Designing a nanobody against the XerD-like core-binding domain

The target is the core-binding domain of the XerD-like tyrosine recombinase from Streptococcus pyogenes: MKSYIEPFIASKALSQNSQKAYRYDLQQFCQLVGERVNQDKLLLYQNSIANLSLSAKKRKLSTANQFLYYLY

The starting nanobody, numbered sequentially along its chain, is: EVQLVESGGGVVQPGGSLRLSCAASGFYFSMYSMYWYRQAAGIERELIATIRPFESPKYVDSVKGRFTISRDNSENTMYLQMNSLRAEDTGLYYCARALPYGSPPDYWGQGTLVTVSS

Co-folded model of the target and the binder:
């Protein structure tokens, strides 16, 4: 899953700052979820970000979901 | 494959209640925003209730206080509890999914018919 982060970012028309934010978020996501995604790991990820600001939670979840959509 | 299957529609008297279900499969349900829409004959499809990750449910004014959206992420199912039904609630009820936060719906169910008549 980690090896797809750079191809995914390259597939988007993003500013350098947005690329850095996407990369950071997806590295954390892959570290928590590992190489095989399942429902329990996704709920664990959602719980791990639950205490962040609403804007940060929405950004992180949106980025993770776009990445999963790209992969499958 | 992505599937959304609505159920629970039927015929009910004014003032009655129904509970609709939307069974989801083929995607990671907890990661998506879910919606209920309805469509009466000859009218555009209307968004009536929204449930997004991390957000409180949202409703259009015409159903606030009467309808309750909920989801069970362990059962991959969304619900719509409809109370105090009126004739104007008659229509075909659809569930829909979208990538969260600003994306339009990308998959729709087939709909379940609700008829409110005396």
């Amino acid at each position: 899953m980690k090896s797809y982060i750079e191809p995914f970012i390259a597939s988007k028309a993003l500013s350098q700052n947005s690329q850095k934010a996407y990369r950071y978020d997806l590295q954390q996501f892959c570290q928590l979820v590992g190489e095989r995604v399942n429902q329990d790991k996704l709920l664990l990820y959602q719980n791990s970000i639950a205490n962040l600001s609403l804007s940060a939670k929405k950004r992180k979840l949106s980025t993770a979901n776009q990445f999963l959509y790209y992969l499958y | 494959e992505v599937q959304l299957v609505e159920s629970g529609g039927g015929v009910v008297q004014p003032g009655g209640s129904l509970r609709l279900s939307c069974a989801a499969s083929g995607f990671y349900f907890s990661m998506y925003s879910m919606y209920w829409y309805r469509q009466a004959a000859g009218i555009e499809r209307e968004l009536i209730a929204t449930i997004r990750p991390f957000e409180s449910p949202k409703y259009v004014d015409s159903v606030k206080g009467r309808f309750t959206i909920s989801r069970d992420n362990s059962e991959n199912t969304m619900y719509l509890q409809m109370n105090s039904l009126r004739a104007e609630d008659t229509g075909l009820y659809y569930c829909a999914r979208a990538l969260p936060y600003g994306s339009p719906p990308d998959y729709w169910g087939q709909g379940t018919l609700v008829t409110v008549s005396s």

All structures and binding outcomes here are computational predictions, and none has been measured.

The first mutant combines Y28F in CDR1 with G102D in CDR3. Y28 rests against the target's V37, N38 and L42, while G102 has no consistent partner. Predicted affinity rises slightly, and this becomes the working design. F28 keeps those contacts and adds target Y72, while D102 makes no steady contact. A ring without a hydroxyl may suit this largely hydrophobic patch, but the two changes cannot be separated.

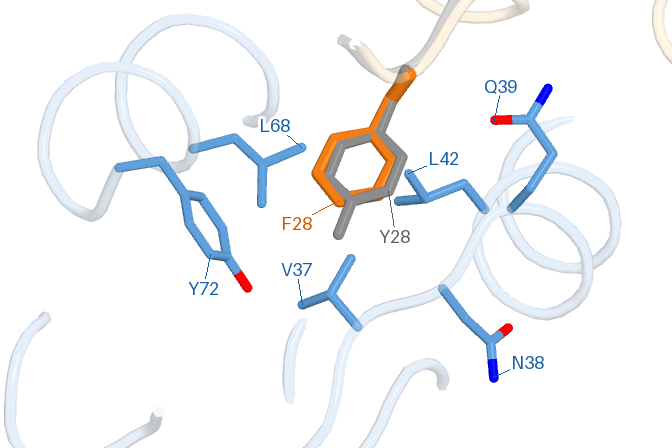
Y28F beside target V37, N38, L42 and Y72, with the old side chain in gray, the new one in orange and target residues in blue. Throughout, dashed lines are the polar contacts of just the one model drawn; the text counts only contacts that most of the models share.

Next come F28Y and F29I, both in CDR1. F28 lies on the patch just described, and the binder's F29 only grazes target Q39. The pair is expected to hurt badly and is dropped. No reliable binding arrangement emerges. Since the starting design accommodates Y28, suspicion falls on F29I, which may disturb the loop's shape.

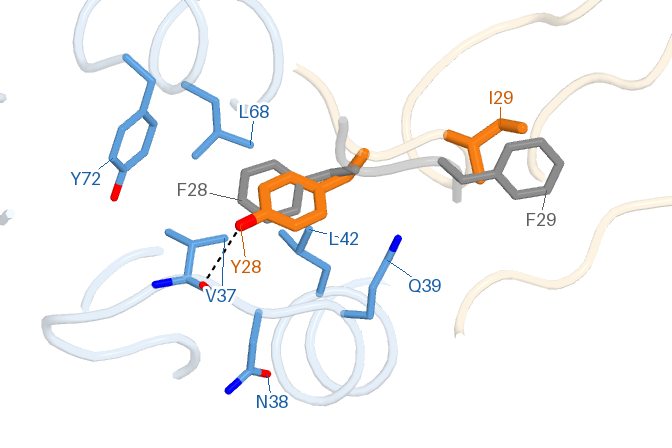
F28Y and F29I, with target V37, Q39, L42 and Y72.

F28L and M31H alter two contact residues in CDR1. F28 touches target V37, N38, L42 and Y72, while M31 sits against L42, Q46, L61 and N65 and makes a backbone hydrogen bond to N65. This mutant comes out slightly behind in the prediction and is not kept. The nanobody docks differently, with neither new residue steadily engaged, so the small loss says little about how they fit the original site.

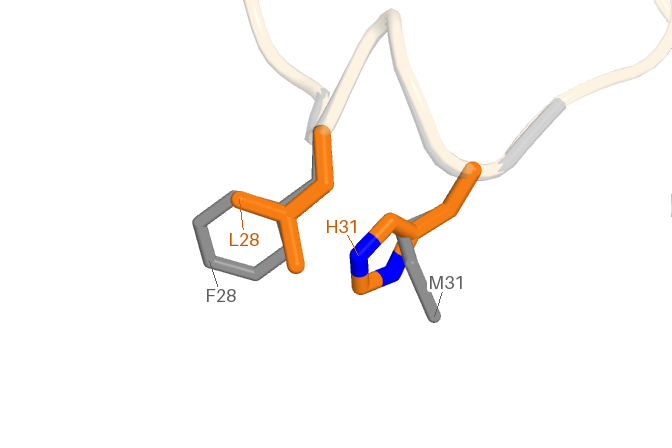
F28L and M31H, with the earlier binder superimposed and no target residues drawn.

F54W enlarges a CDR2 ring that nestles among target Q46, I49, A50, K57 and L61. Predicted affinity falls sharply, so F54 stays. The nanobody cannot be placed with confidence, which leaves no contacts to explain the loss in this background.

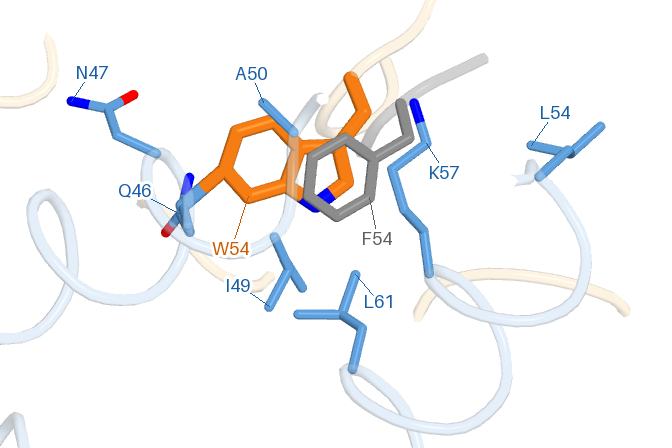
F54W among target Q46, I49, A50, K57 and L61.

F29V shrinks the binder residue that brushes target Q39. It is predicted to be harmful and is set aside. V29 still brushes Q39, but despite some new packing elsewhere, F28 leaves target Y72, S30 loses a hydrogen bond to target Q46, and E55 loses its salt bridge to target K58. The binder's F29 probably matters by positioning its neighbours.

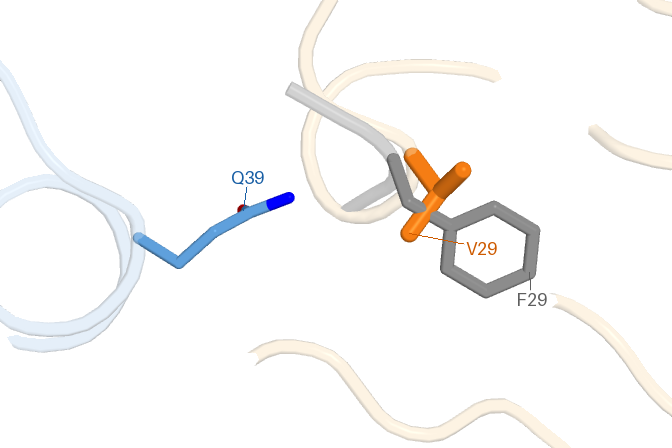
F29V next to target Q39.

In CDR3, P100E replaces a proline that only skims target L61, S62 and N65. The mutant is expected to be a stronger binder and becomes the working design. E100 hydrogen-bonds to target S62, Y32 meets target N65, and E55 and Y101 reach target L54. In exchange, M31 and L99 stop packing against N65, and the E55 salt bridge goes. A long acidic side chain may suit this polar spot, and removing proline may also let the loop resettle.

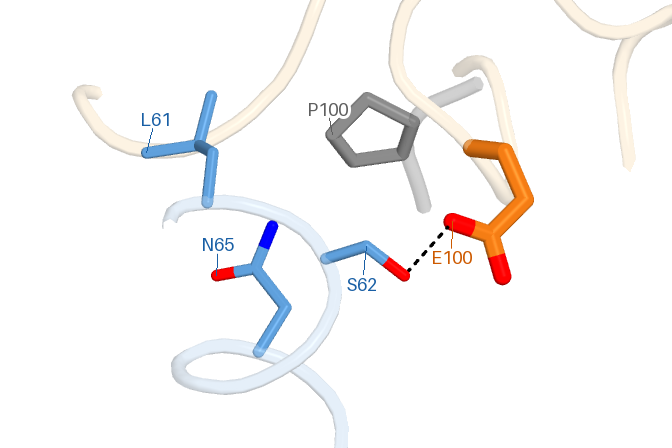
P100E with target L61, S62 and N65.

F29L and Y32L put leucines in place of two CDR1 aromatics. The binder's F29 now has no steady target contact, while Y32 leans on target N65. Predicted affinity probably falls, and neither change is kept. L32 still touches N65 and L29 remains unengaged, but F28 shifts from target L68 and Y72 toward N38 and Q39. That resembles the shift with F29V and suggests a loop effect, although Y32L could contribute.

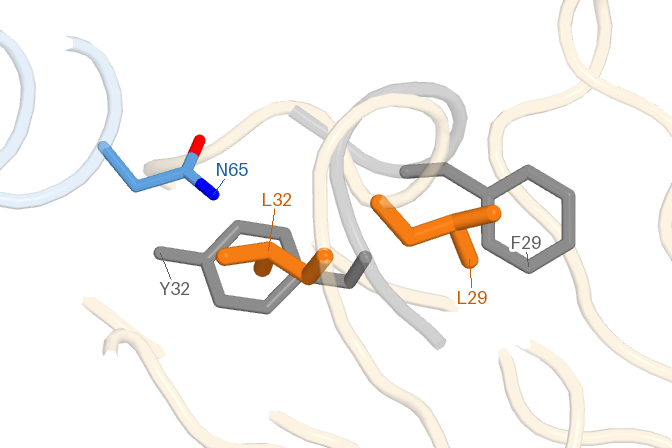
F29L and Y32L, with target N65.

F54W is now made with E100 in place, the old ring again contacting target Q46, I49, A50, K57 and L61. It comes out ahead in the prediction and joins the working design. W54 retains those partners and adds a hydrogen bond to the backbone of Q46, though P53 and Y101 lose touch with target L61. The indole NH, a donor that phenylalanine lacks, plausibly explains the gain. Only P100E distinguishes this from the earlier F54W mutant, so the benefit appears to depend on how CDR3 seats the nanobody.

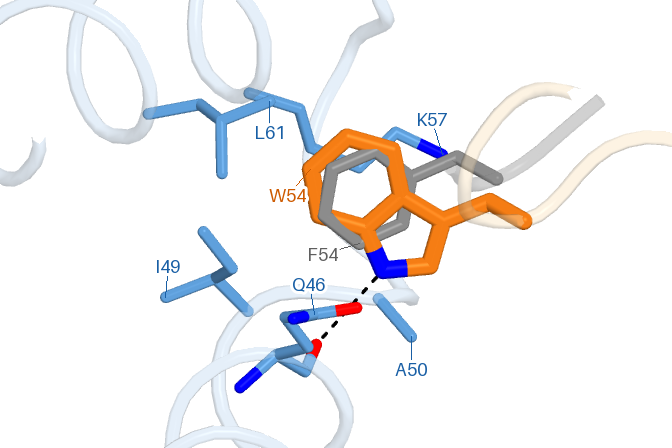
F54W with target Q46, I49, A50, K57 and L61 around it.

W54N and E100H are made together. W54 occupies the target site between Q46 and L61, and E100 bonds to target S62. The combination is predicted to be very harmful and is discarded. No convincing complex forms in the model. Losing both the ring and the acid could explain this, but their shares are unknown.

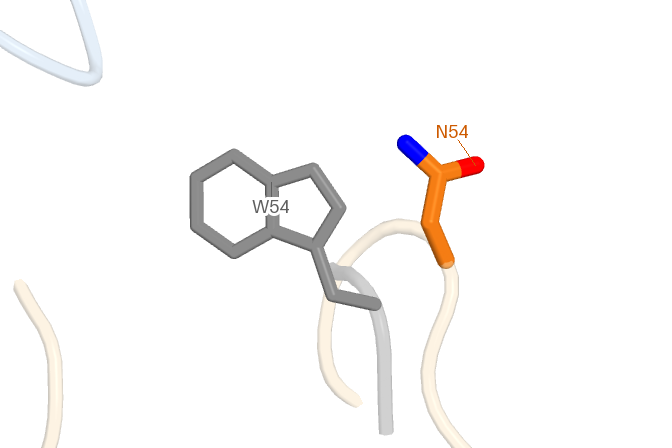
W54N, with the earlier binder overlaid and no target residues drawn.

F28L, on its own, removes the CDR1 ring that now lies against target V37, L42, L68 and Y72. Predicted affinity drops steeply, and F28 is retained. The docking is too uncertain to read contacts from. Leucine is hydrophobic too, so the patch seems to need the breadth and flatness of a ring.

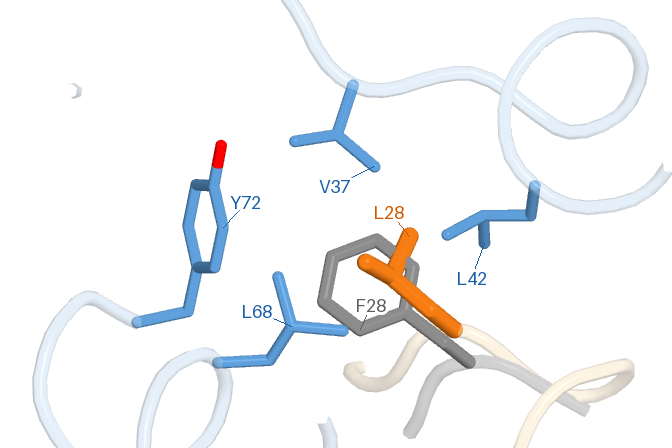
F28L beside target V37, L42, L68 and Y72.

E100N swaps the glutamate bonded to target S62 for a shorter, neutral amide. This is expected to hurt, so E100 stays. N100 still bonds to S62, while S30 trades a hydrogen bond to target Q39 for one to Q46. Reaching S62 is apparently not enough, and glutamate's length or charge may matter as well.

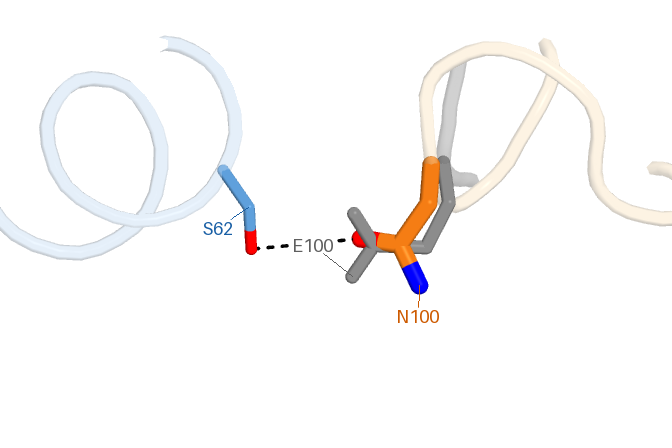
E100N next to target S62.

W54N alone replaces the indole that contacts target Q46, I49, A50, K57 and L61. The mutant is expected to be a much weaker binder and is not carried forward. It finds no dependable placement even with E100 present. Asparagine can donate a hydrogen bond, but is probably too small and polar to cover this surface.

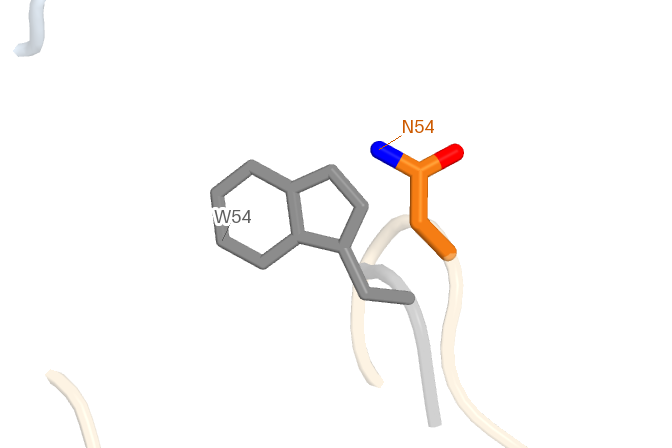
W54N, with the preceding binder superimposed and no target residues shown.

W54F with E100G changes the same indole and the glutamate that bonds to target S62. The pair comes out far behind in the prediction, leaving the working design unchanged. F54 touches target Q46, I49 and K57 but misses A50, L61 and the backbone hydrogen bond, and G100 hardly reaches S62. Weakened contacts in both loops, perhaps with a floppier CDR3, are the likely cause.

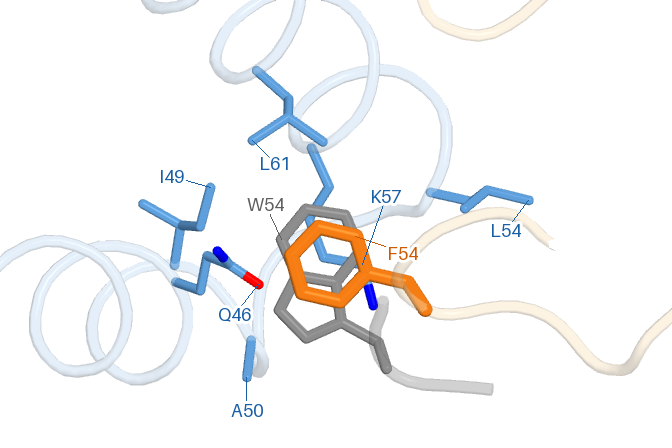
W54F among target Q46, I49, A50, K57 and L61.

F28Y and W54F restore the starting aromatics. F28 contacts target V37, L42, L68 and Y72, and W54 fills its site beside target Q46. Predicted affinity falls a long way, and both changes are rejected. Each ring keeps its packing partners, but position 54 loses its hydrogen bond and S30 switches a bond from target Q39 to Q46. The missing indole and an added hydroxyl on a hydrophobic patch may both cost something, though the contacts only partly explain so large a loss.

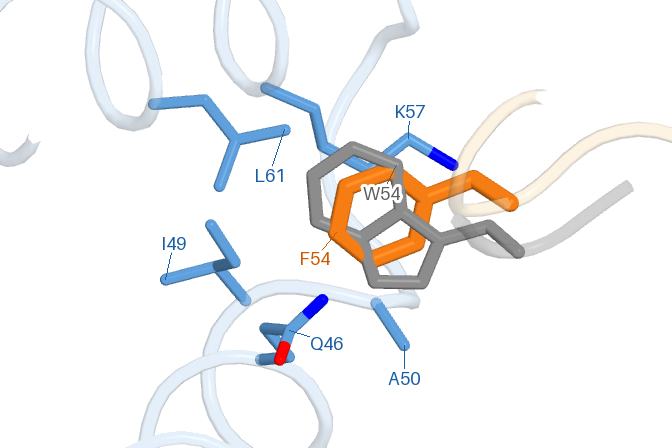
W54F beside target Q46, I49, A50, K57 and L61.

M31D puts an acid in CDR1, where methionine lies across target L42, Q46 and L61 and makes a backbone hydrogen bond to N65. The change is expected to hurt greatly and is dropped. The nanobody adopts another orientation, in which D31 has no steady partner. Burying a charge between two leucines is probably too costly.

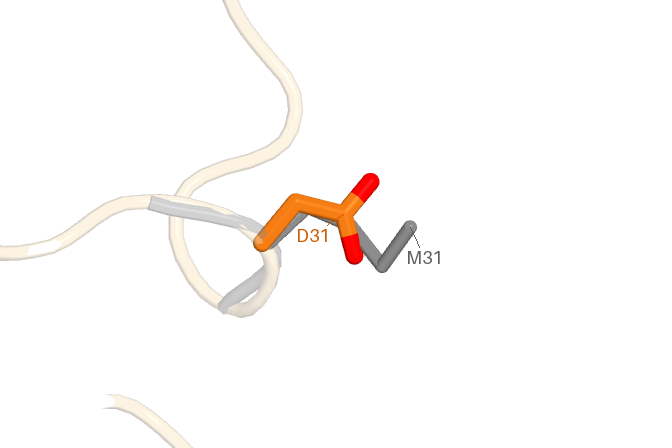
M31D, with the earlier binder overlaid and no target residues shown.

M31S gives the same position, between target L42 and L61, a small neutral side chain. This mutant falls far behind in the prediction, and M31 stays. No trustworthy binding mode appears. Since serine carries no charge, the loss of methionine's long hydrophobic side chain is the likelier problem common to both changes.

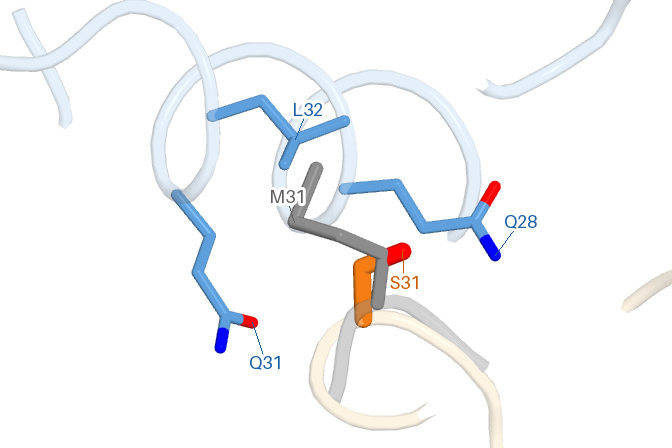
M31S with target Q28, Q31 and L32, and the earlier binder superimposed.

The best design overall carries Y28F, F54W, P100E and G102D, has a confidently modelled interface, and is predicted to bind far more strongly than the start: EVQLVESGGGVVQPGGSLRLSCAASGFFFSMYSMYWYRQAAGIERELIATIRPWESPKYVDSVKGRFTISRDNSENTMYLQMNSLRAEDTGLYYCARALEYDSPPDYWGQGTLVTVSS

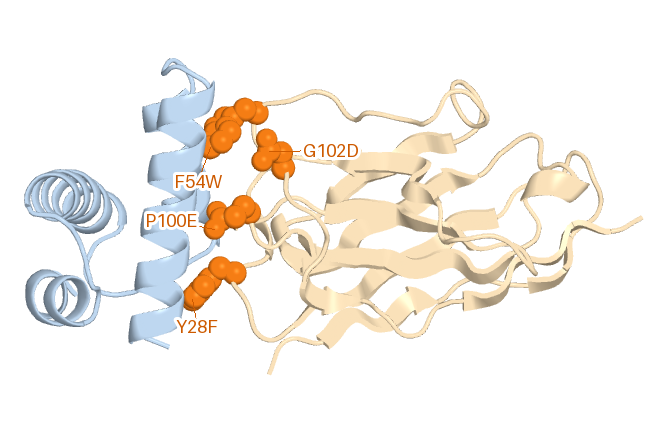
The final complex, with the target in pale blue, the binder in pale orange and side chains that differ from the start as orange spheres.

The predictions favor a binder that covers this target's hydrophobic surface with large side chains. That means phenylalanine at 28 against target V37, L42, L68 and Y72, methionine at 31 between target L42 and L61, and tryptophan at 54 on target I49, A50, K57 and L61, bonding to the backbone of Q46. The tryptophan is favored alongside glutamate at 100, which reaches target S62. Around these, S30 and framework N73 bond to target Q39, Y32 touches target N65, and Y101 lies on target L54 and K58. D102 forms a salt bridge with K58, though its own contribution is untested.

The predictions disfavor small polar residues at binder positions 31 and 54, leucine at 28, and giving up the glutamate at 100. They also favor leaving the binder's F29 intact, since it seems to support CDR1 while making almost no contact itself.